# An antibody Fv against a helical face of a bacterial monooxygenase

A glutamate projects from a helix otherwise rich in alanine and other nonpolar residues, placing a negative charge beside a largely hydrophobic surface. It belongs to the target, an antibiotic biosynthesis monooxygenase from Geodermatophilaceae. All structures and binding effects described here are computed predictions, not measurements.

Target sequence: PTATPTATPTATPTATPTAAAEPVTVTAARVVRPERRGAFERWAEEILAVAAAFPGNLGATLLHPGEGSSEYHLVYRFADEASLAAWEASPQRRSALEQLRGMVDEERFVRVAGLDSFSPVRRSRARAGG

Starting antibody Fv: VH: EVQLVQSGAEVKKPGATVKISCKVYGYTVTSRQLYWVRQAPGKGLEWMGLIAPRLGVTFYAEKFQGRATMTADTSSDRAYMELSSLRFEDTAVYYCATAVFRGGSLYLDYWGRGTLVTVSS VL: QSVLTQPPSVSGAPGQRVTISCTGSSSNIGARINVHWYQQLPGTAPKLLIYDNNKRPSGVPDRFSGSKSGTSASLAITGLQAEDEADYYCQSSPNSSLGGPFGTGTKLTVL

Co-folded model of the target and the binder:
């Protein structure tokens, strides 16, 4: 179980770099054990509220599962790669994630970077036990 | 009825430490985030940081990192903010306020009345 | 750098309409960012006045209203009364301002 890799841009430079100023959206999909849905929702609301206080945060929300699904999506957007990286590396995020233990069966992450593009990049990740 | 009751005014010398309490009523201290905001005389509101007691996390504004410590005590339903190495410019009214996060939106719905801290030699 | 800028002062006579602007950028005030307003009467703590751009908490009269368009938000006060003399602060949420969540503040004087 390795850490989620950060996509490393492989640039063919032809222009002034603008990656630091371009919004980035992350969707973290999590399949939640049915008996832990209430605890997960409280956890999600609290971590998203912490994220909302971080510099550069442009939005943070929880999407609830559709009928017959246990899959939640935490969607958050930052003003640029640097502010997203600061959030992802924060002790606050790390501490909150430790409390997720035992609630989640699967995780998937989609990261959209660039000029307001919503071209999702799917990543599948087997979750270590919870 | 939510109410935040803060400790009384303090006079401190430069280099000292102050610890301000915020007693919460009408909810448990772990059920909401708590913000600390200060206001120097004649100046605007300045966010200092937050504590999310259920998650066990704090997040400080960069200006206060290393000088401010925010804690919560669930047994007494009190939050605390400690500010060390006080300077004359730390003279201000210090507020605690509860945060509401709903629908992706965060705002401060209840405020304490403030604690005046005066730093003077 | 992202700052929520408000005029330092505004004034109006009783019964008039005044507006207070809160200007940011797409990183402060945008499609997914909500703006809240606080009223601080002289010598008192701030009090929530408007949340989620245009909603009033219980007890706030409907002569207070908020709106948001583009990178700007506005607080309007109609039927201005002497008791409205206060400082007013906007706040963006989520917090995307490097200077903190609050605008620079506006002193409203009732003439």
């Amino acid at each position: 179980p390795t850490a989620t890799p950060t996509a490393t841009p492989t640039a063919t430079p032809t222009a002034t770099p603008t990656a630091a100023a371009e919004p980035v959206t992350v969707t973290a999909a999590r399949v939640v054990r049915p008996e832990r849905r209430g605890a997960f929702e409280r956890w999600a609301e609290e971590i998203l509220a912490v994220a909302a206080a971080f510099p550069g945060n442009l939005g943070a929300t929880l999407l609830h599962p559709g009928e017959g699904s246990s899959e939640y999506h935490l969607v958050y957007r930052f003003a640029d790669e640097a502010s997203l990286a600061a959030w992802e590396a924060s002790p606050q995020r790390r501490s909150a994630l430790e409390q997720l233990r035992g609630m989640v069966d699967e995780e998937r992450f989609v990261r959209v970077a660039g000029l307001d593009s919503f071209s999702p990049v799917r990543r599948s990740r087997a979750r270590a036990g919870g | 009825e939510v109410q935040l009751v803060q400790s009384g005014a303090e006079v401190k010398k430069p280099g000292a430490t102050v610890k301000i309490s915020c007693k919460v009523y009408g909810y448990t201290v772990t059920s909401r985030q708590l913000y600390w905001v200060r206001q120097a005389p004649g100046k605007g509101l300045e966010w200092m940081g937050l504590i999310a007691p259920r998650l066990g996390v704090t997040f400080y504004a960069e200006k206060f990192q290393g000088r401010a410590t925010m804690t919560a005590d669930t047994s007494s339903d009190r939050a605390y903010m400690e500010l060390s190495s006080l300077r004359f410019e730390d003279t201000a009214v210090y507020y605690c306020a509860t945060a509401v996060f709903r629908g992706g939106s965060l705002y401060l719905d209840y405020w304490g009345r403030g604690t005046l801290v005066t730093v003077s030699s | 750098q992202s700052v929520l800028t408000q005029p330092p002062s505004v004034s109006g006579a009783p019964g008039q309409r005044v507006t207070i602007s809160c200007t940011g950028s797409s990183s402060n005030i945008g499609a997914r960012i909500n703006v809240h307003w606080y009223q601080q009467l002289p010598g008192t703590a701030p009090k929530l006045l408007i949340y989620d751009n245009n909603k009033r908490p219980s007890g706030v009269p409907d002569r207070f209203s908020g709106s948001k368009s583009g990178t700007s938000a506005s607080l309007a006060i109609t039927g201005l009364q002497a008791e409205d003399e206060a400082d007013y602060y906007c706040q963006s949420s989520p917090n995307s301002s490097l200077g903190g969540p609050f605008g620079t503040g506006t002193k409203l004087t009732v003439l």

Numbering is sequential along each chain. Binder residues are marked VH or VL, and unmarked residues belong to the target.

In the starting model, that glutamate, Glu46, forms a salt bridge with VH Arg54, while its backbone hydrogen-bonds to VH Gln33. CDR-H2 reaches across to Gln92, Ala96 and Gln99 on another helix, and CDR-H3 covers Leu48 and Ala49. The VL loops meet the stretch from Ala52 to Gly59. Each variant is made from the best design so far and compared with it.

## 1. VH Leu55→Met

With VH Leu55→Met, predicted binding is far weaker. The CDR-H2 leucine rests against Glu46 and Ala96, and its backbone hydrogen-bonds to Gln99. The variant cannot be placed reliably on the target. Flexible, unbranched methionine may fill the space between the helices less well.

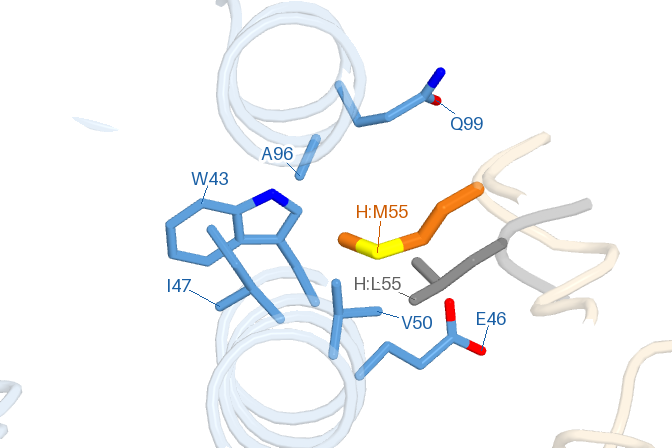
VH Leu55→Met near Glu46, Ala96 and Gln99, with the old side chain gray, the new one orange and target residues blue. Here and below, any dashes link polar atoms that lie close in one sampled model; only those that persist from model to model count as bonds in the text.

## 2. VL Ser96→Asn

VL Ser96→Asn ranks far lower. This CDR-L3 serine only grazes Gly56, Asn57 and Leu58, and the variant's binding geometry is uncertain. Such light contacts do not explain so large a loss.

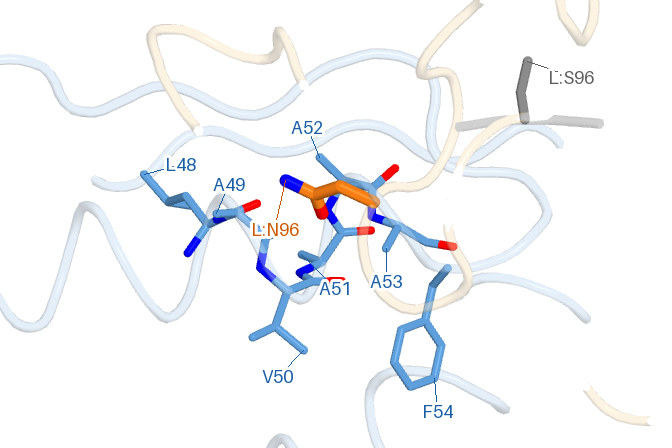
VL Ser96→Asn laid onto the earlier design's pose, with target residues Leu48 through Phe54.

## 3. VH Arg54→Ser

The mutation VH Arg54→Ser is predicted to be strongly deleterious. Arginine lies along Glu46 and pairs with its carboxylate. No dependable complex emerges for serine, which has neither the reach nor the charge to do the same.

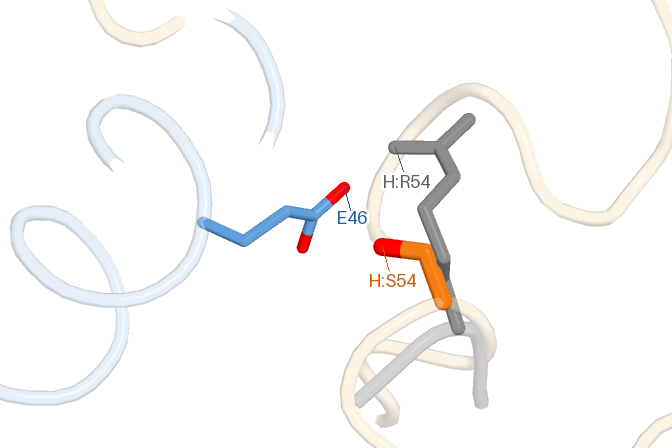
VH Arg54→Ser beside target Glu46.

## 4. VH Leu50→Lys

The VH Leu50→Lys variant is expected to be a much weaker binder. The leucine, at the base of CDR-H2, makes marginal contact with Ala53, and the variant has no well-defined placement. A charge may be poorly tolerated so near this nonpolar surface.

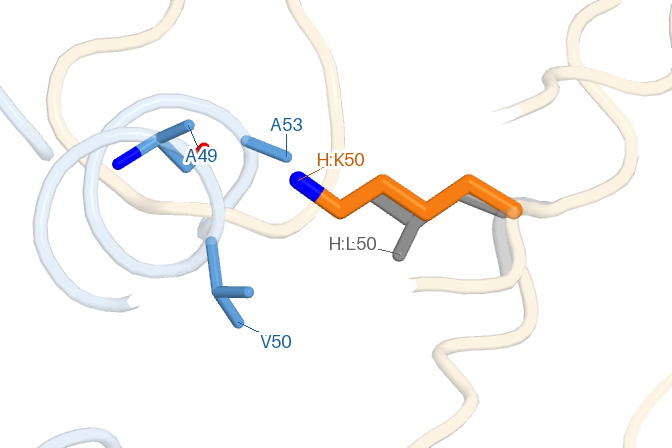
VH Leu50→Lys laid onto the earlier pose, with target Ala49, Val50 and Ala53.

## 5. VH Leu50→Val

VH Leu50→Val also ranks far lower, again without a trustworthy complex. Valine is nonpolar, so charge alone cannot explain both results. Since leucine hardly reaches Ala53, its shape may matter mainly for supporting the antibody's own loops.

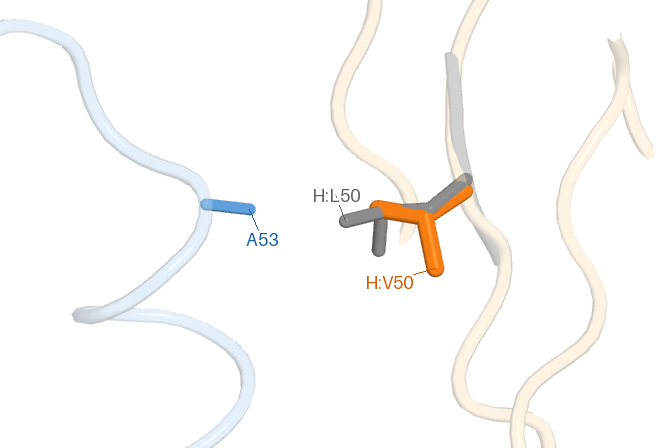
VH Leu50→Val laid onto the earlier pose, with target Ala53.

## 6. VH Leu106→Ala

Predicted binding is weaker with VH Leu106→Ala. The CDR-H3 leucine covers Ala49, and a methyl group probably falls short of so small a partner. The variant's model is too uncertain to confirm this.

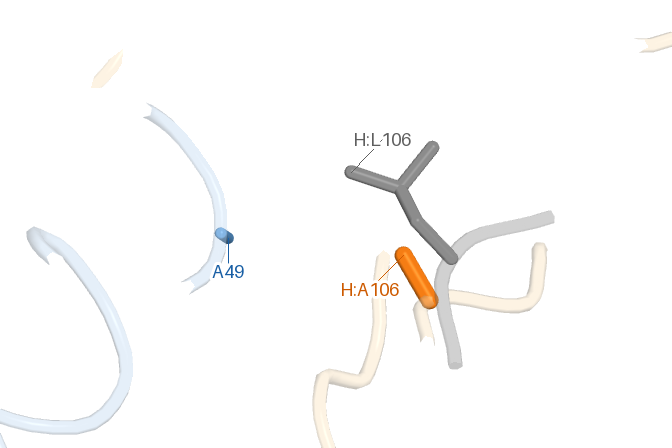
VH Leu106→Ala beside target Ala49.

## 7. VL Leu98→Ser

VL Leu98→Ser is predicted to be beneficial and is carried forward. The CDR-L3 leucine leans on Pro55, whereas serine has no persistent target contact. Elsewhere, the backbone of VL Ala31 gains a hydrogen bond to Arg77. A smaller, polar side chain may let VL settle differently against the target.

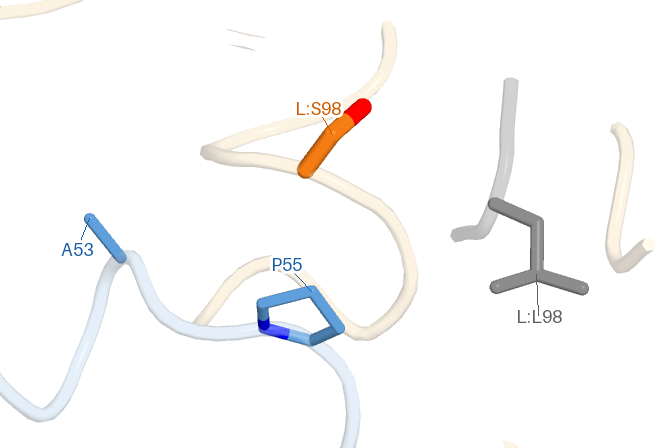
VL Leu98→Ser near target Ala53 and Pro55, with the old binder laid onto the new pose.

## 8. VH Gln33→Phe

The variant carrying VH Gln33→Phe ranks far lower. In the best design so far, this CDR-H1 glutamine hydrogen-bonds to the Glu46 backbone and touches Ala49. Phenylalanine contacts Glu46, Ala49 and Val50 but cannot make that bond, and VH Leu55 loses its backbone bond to Gln99. Added nonpolar contact apparently fails to repay these losses.

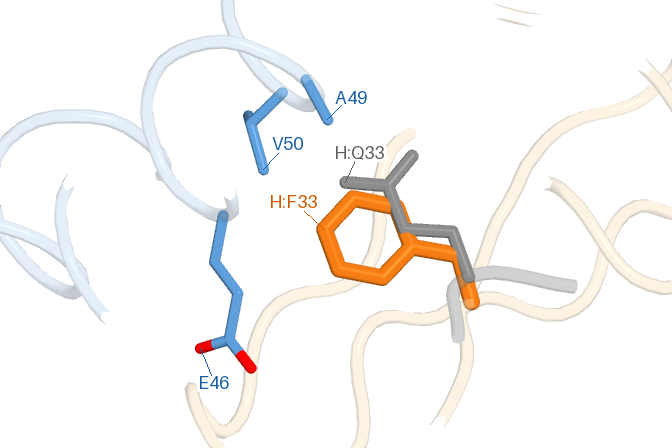
VH Gln33→Phe with target Glu46, Ala49 and Val50.

## 9. VH Arg54→Lys

VH Arg54→Lys is expected to give a weaker binder. Lysine gains a backbone hydrogen bond to Gln99 but gives up both packing and salt bridge with Glu46, while staying near the positive Arg42. Taken with the serine variant, this suggests that Glu46 calls for arginine's length and broad guanidinium group as well as its charge.

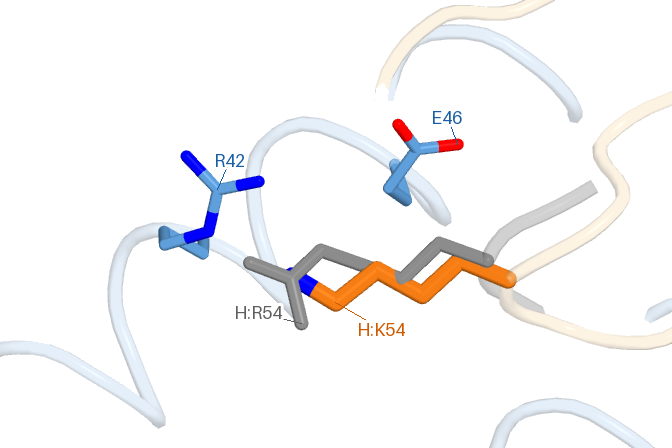
VH Arg54→Lys with target Arg42 and Glu46.

## 10. VH Gly104→Leu

After VH Gly104→Leu, predicted binding is much weaker. The glycine brushes Ala60 and the leucine brushes Gly59, so contacts offer little explanation. CDR-H3 may need a backbone conformation that glycine adopts more easily.

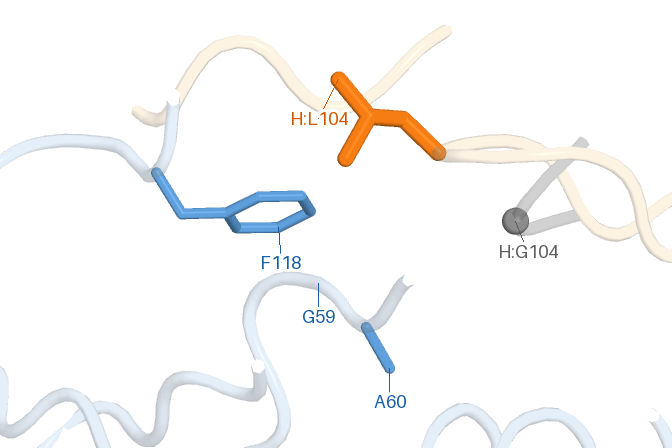
VH Gly104→Leu with target Gly59, Ala60 and Phe118.

## 11. VH Leu55→Ile

VH Leu55→Ile is predicted to be deleterious. Isoleucine keeps contact with Glu46 and Ala96 and adds packing against Trp43 and Gln99, but the backbone hydrogen bond to Gln99 disappears. As with methionine, hydrophobicity seems insufficient without leucine's particular shape.

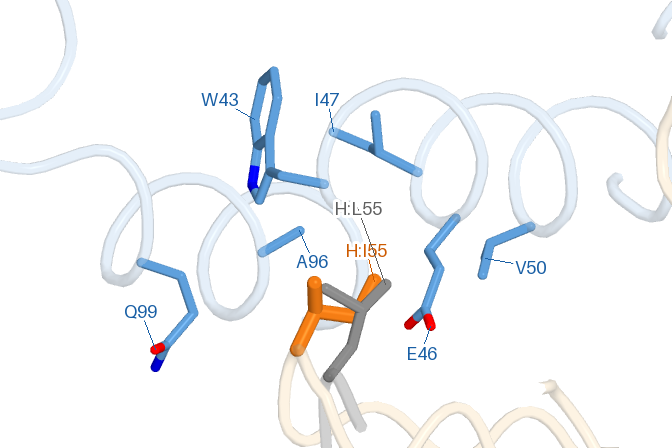
VH Leu55→Ile among target Trp43, Glu46, Ala96 and Gln99.

## 12. VH Val57→Ile

VH Val57→Ile ranks about the same and is not kept. Both side chains reach from CDR-H2 to Val50 and Gln92. Isoleucine also meets Ala96, but VH Leu55 loses that contact, so gain and loss may cancel.

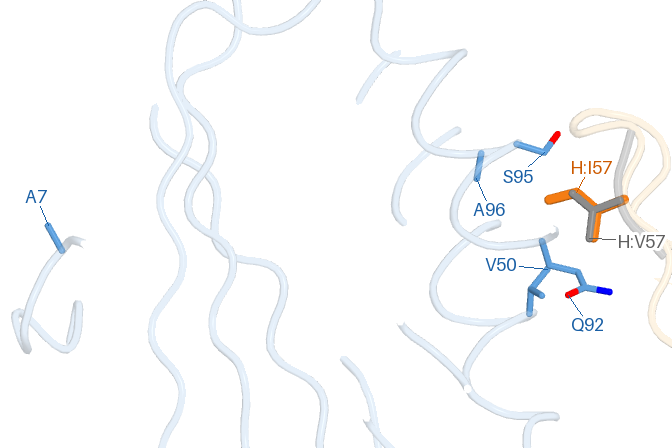
VH Val57→Ile with target Val50, Gln92, Ser95 and Ala96.

## 13. VH Gly56→His

With VH Gly56→His, predicted binding is stronger, and the variant becomes the best design so far. Glycine scarcely meets Ser95, whereas histidine hydrogen-bonds to it through its own backbone and lies against Gln99. The backbone bond of VH Leu55 moves from Gln99 to Ser95. This closer engagement of the helix appears to outweigh the loss of VH Phe59's contact with Pro55 and VL Ala31's bond to Arg77.

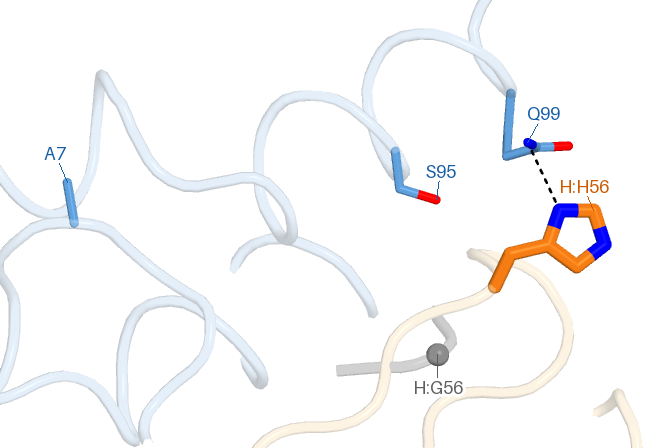
VH Gly56→His with target Ser95 and Gln99.

## 14. VH Phe101→Asn

VH Phe101→Asn ranks lower. The CDR-H3 ring spans Leu48, Ala49, Ala52 and Ala60, of which asparagine retains only Ala49. Elsewhere, VH Gln33 gains contact with Ala49, VH Phe59 regains Pro55, and VL Arg32 forms a salt bridge with Asp116. These seem not to replace aromatic cover of the hydrophobic patch.

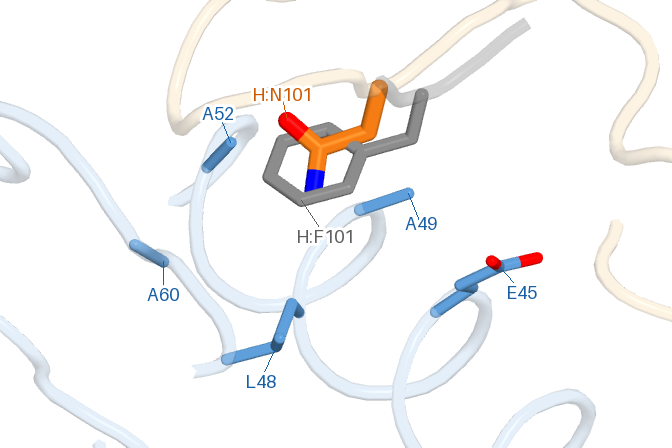
VH Phe101→Asn with target Leu48, Ala49, Ala52 and Ala60.

## 15. VL Pro94→Asn

The VL Pro94→Asn variant is expected to be a stronger binder, and the mutation is retained. The CDR-L3 proline at this stage sits against Ala53, while asparagine hydrogen-bonds to the Asn57 backbone. VL Asn95 gains a backbone-to-backbone bond with Ala52 and leaves Pro55, as VL Ser93 loses its bond to Ala52. An amide plausibly suits this target loop because it can donate a hydrogen bond, which proline cannot.

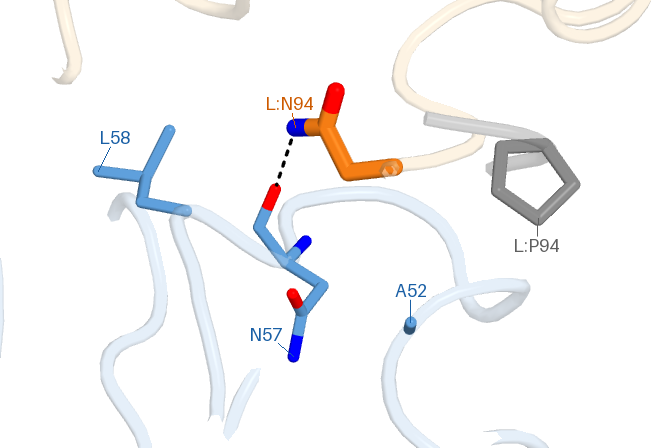
VL Pro94→Asn with target Ala52, Asn57 and Leu58, the old binder laid onto the new pose.

## 16. VL Asn53→Gln

VL Asn53→Gln is predicted to be neutral and is not adopted. Neither amide makes lasting contact with the target from this CDR-L2 position, which fits the lack of effect.

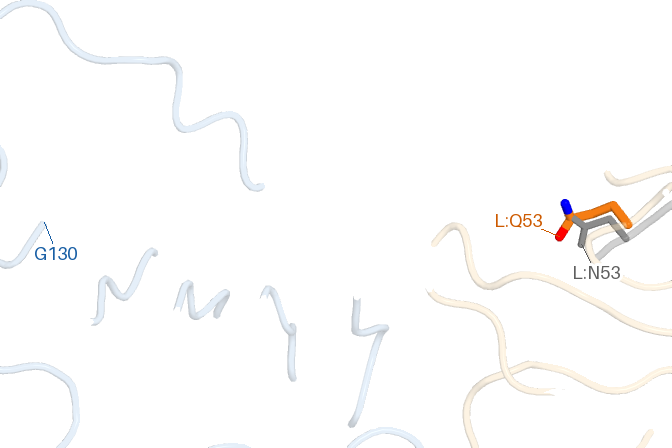
VL Asn53→Gln with target Gly130.

## 17. VH His56→Lys

Predicted binding is essentially unchanged by VH His56→Lys, so histidine stays. Both residues bond to Ser95 through their backbone. Lysine picks up contact with Gln99 as VH Leu55 loses it. The shared backbone bond may matter more than which of these side chains is present.

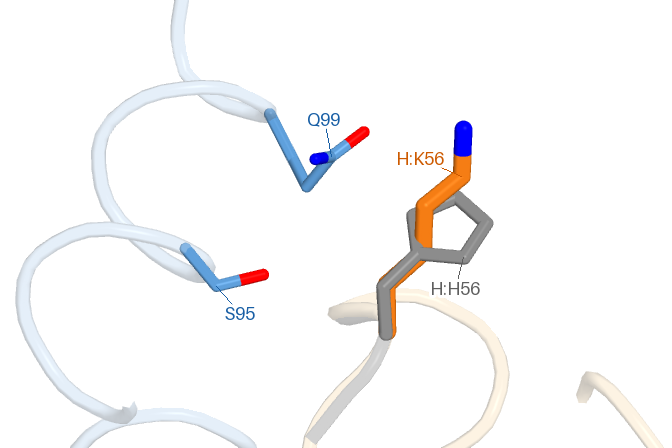
VH His56→Lys with target Ser95 and Gln99.

## The final design and what the target wants

The best design overall combines VH Gly56→His, VL Pro94→Asn and VL Leu98→Ser. It ranks far higher than the starting design, and its interface is predicted with confidence.

Final sequence: VH: EVQLVQSGAEVKKPGATVKISCKVYGYTVTSRQLYWVRQAPGKGLEWMGLIAPRLHVTFYAEKFQGRATMTADTSSDRAYMELSSLRFEDTAVYYCATAVFRGGSLYLDYWGRGTLVTVSS VL: QSVLTQPPSVSGAPGQRVTISCTGSSSNIGARINVHWYQQLPGTAPKLLIYDNNKRPSGVPDRFSGSKSGTSASLAITGLQAEDEADYYCQSSNNSSSGGPFGTGTKLTVL

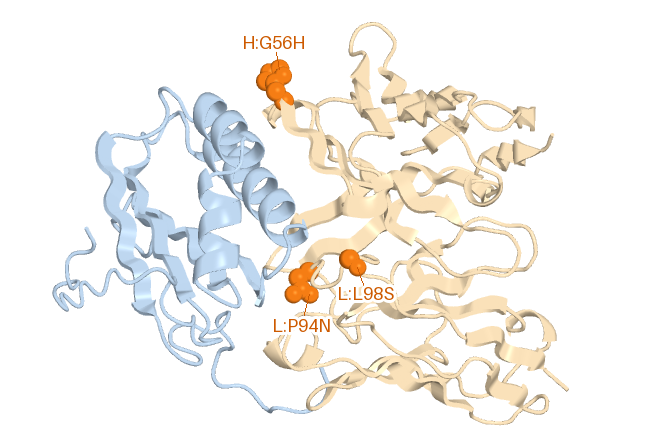
The whole final complex, with the target pale blue, the binder pale orange and side chains that differ from the start as orange spheres.

Around Glu46, the predictions favor arginine at VH 54 for the carboxylate and glutamine at VH 33 for the backbone. On the neighboring nonpolar surface, they favor leucine at VH 55 between the helices, valine or isoleucine at VH 57, phenylalanine at VH 101 over Leu48 and Ala49, and leucine at VH 106. Histidine and lysine serve about equally at VH 56, beside Ser95. VH Thr58, VH Phe59 and VL Asn95 also form part of the modelled interface, although no variant tests them.

Toward the target's loop, the predictions favor compact polar residues, with asparagine at VL 94 and serine at VL 98. They disfavor trading hydrogen bonds for extra hydrophobic contact, shortening the nonpolar side chains of CDR-H3, and assuming that a similar residue can stand in for VH Arg54 or VH Leu55. They also favor keeping VH Leu50, VH Gly104 and VL Ser96, which hardly meet the target, yet where every replacement tried ranks far lower.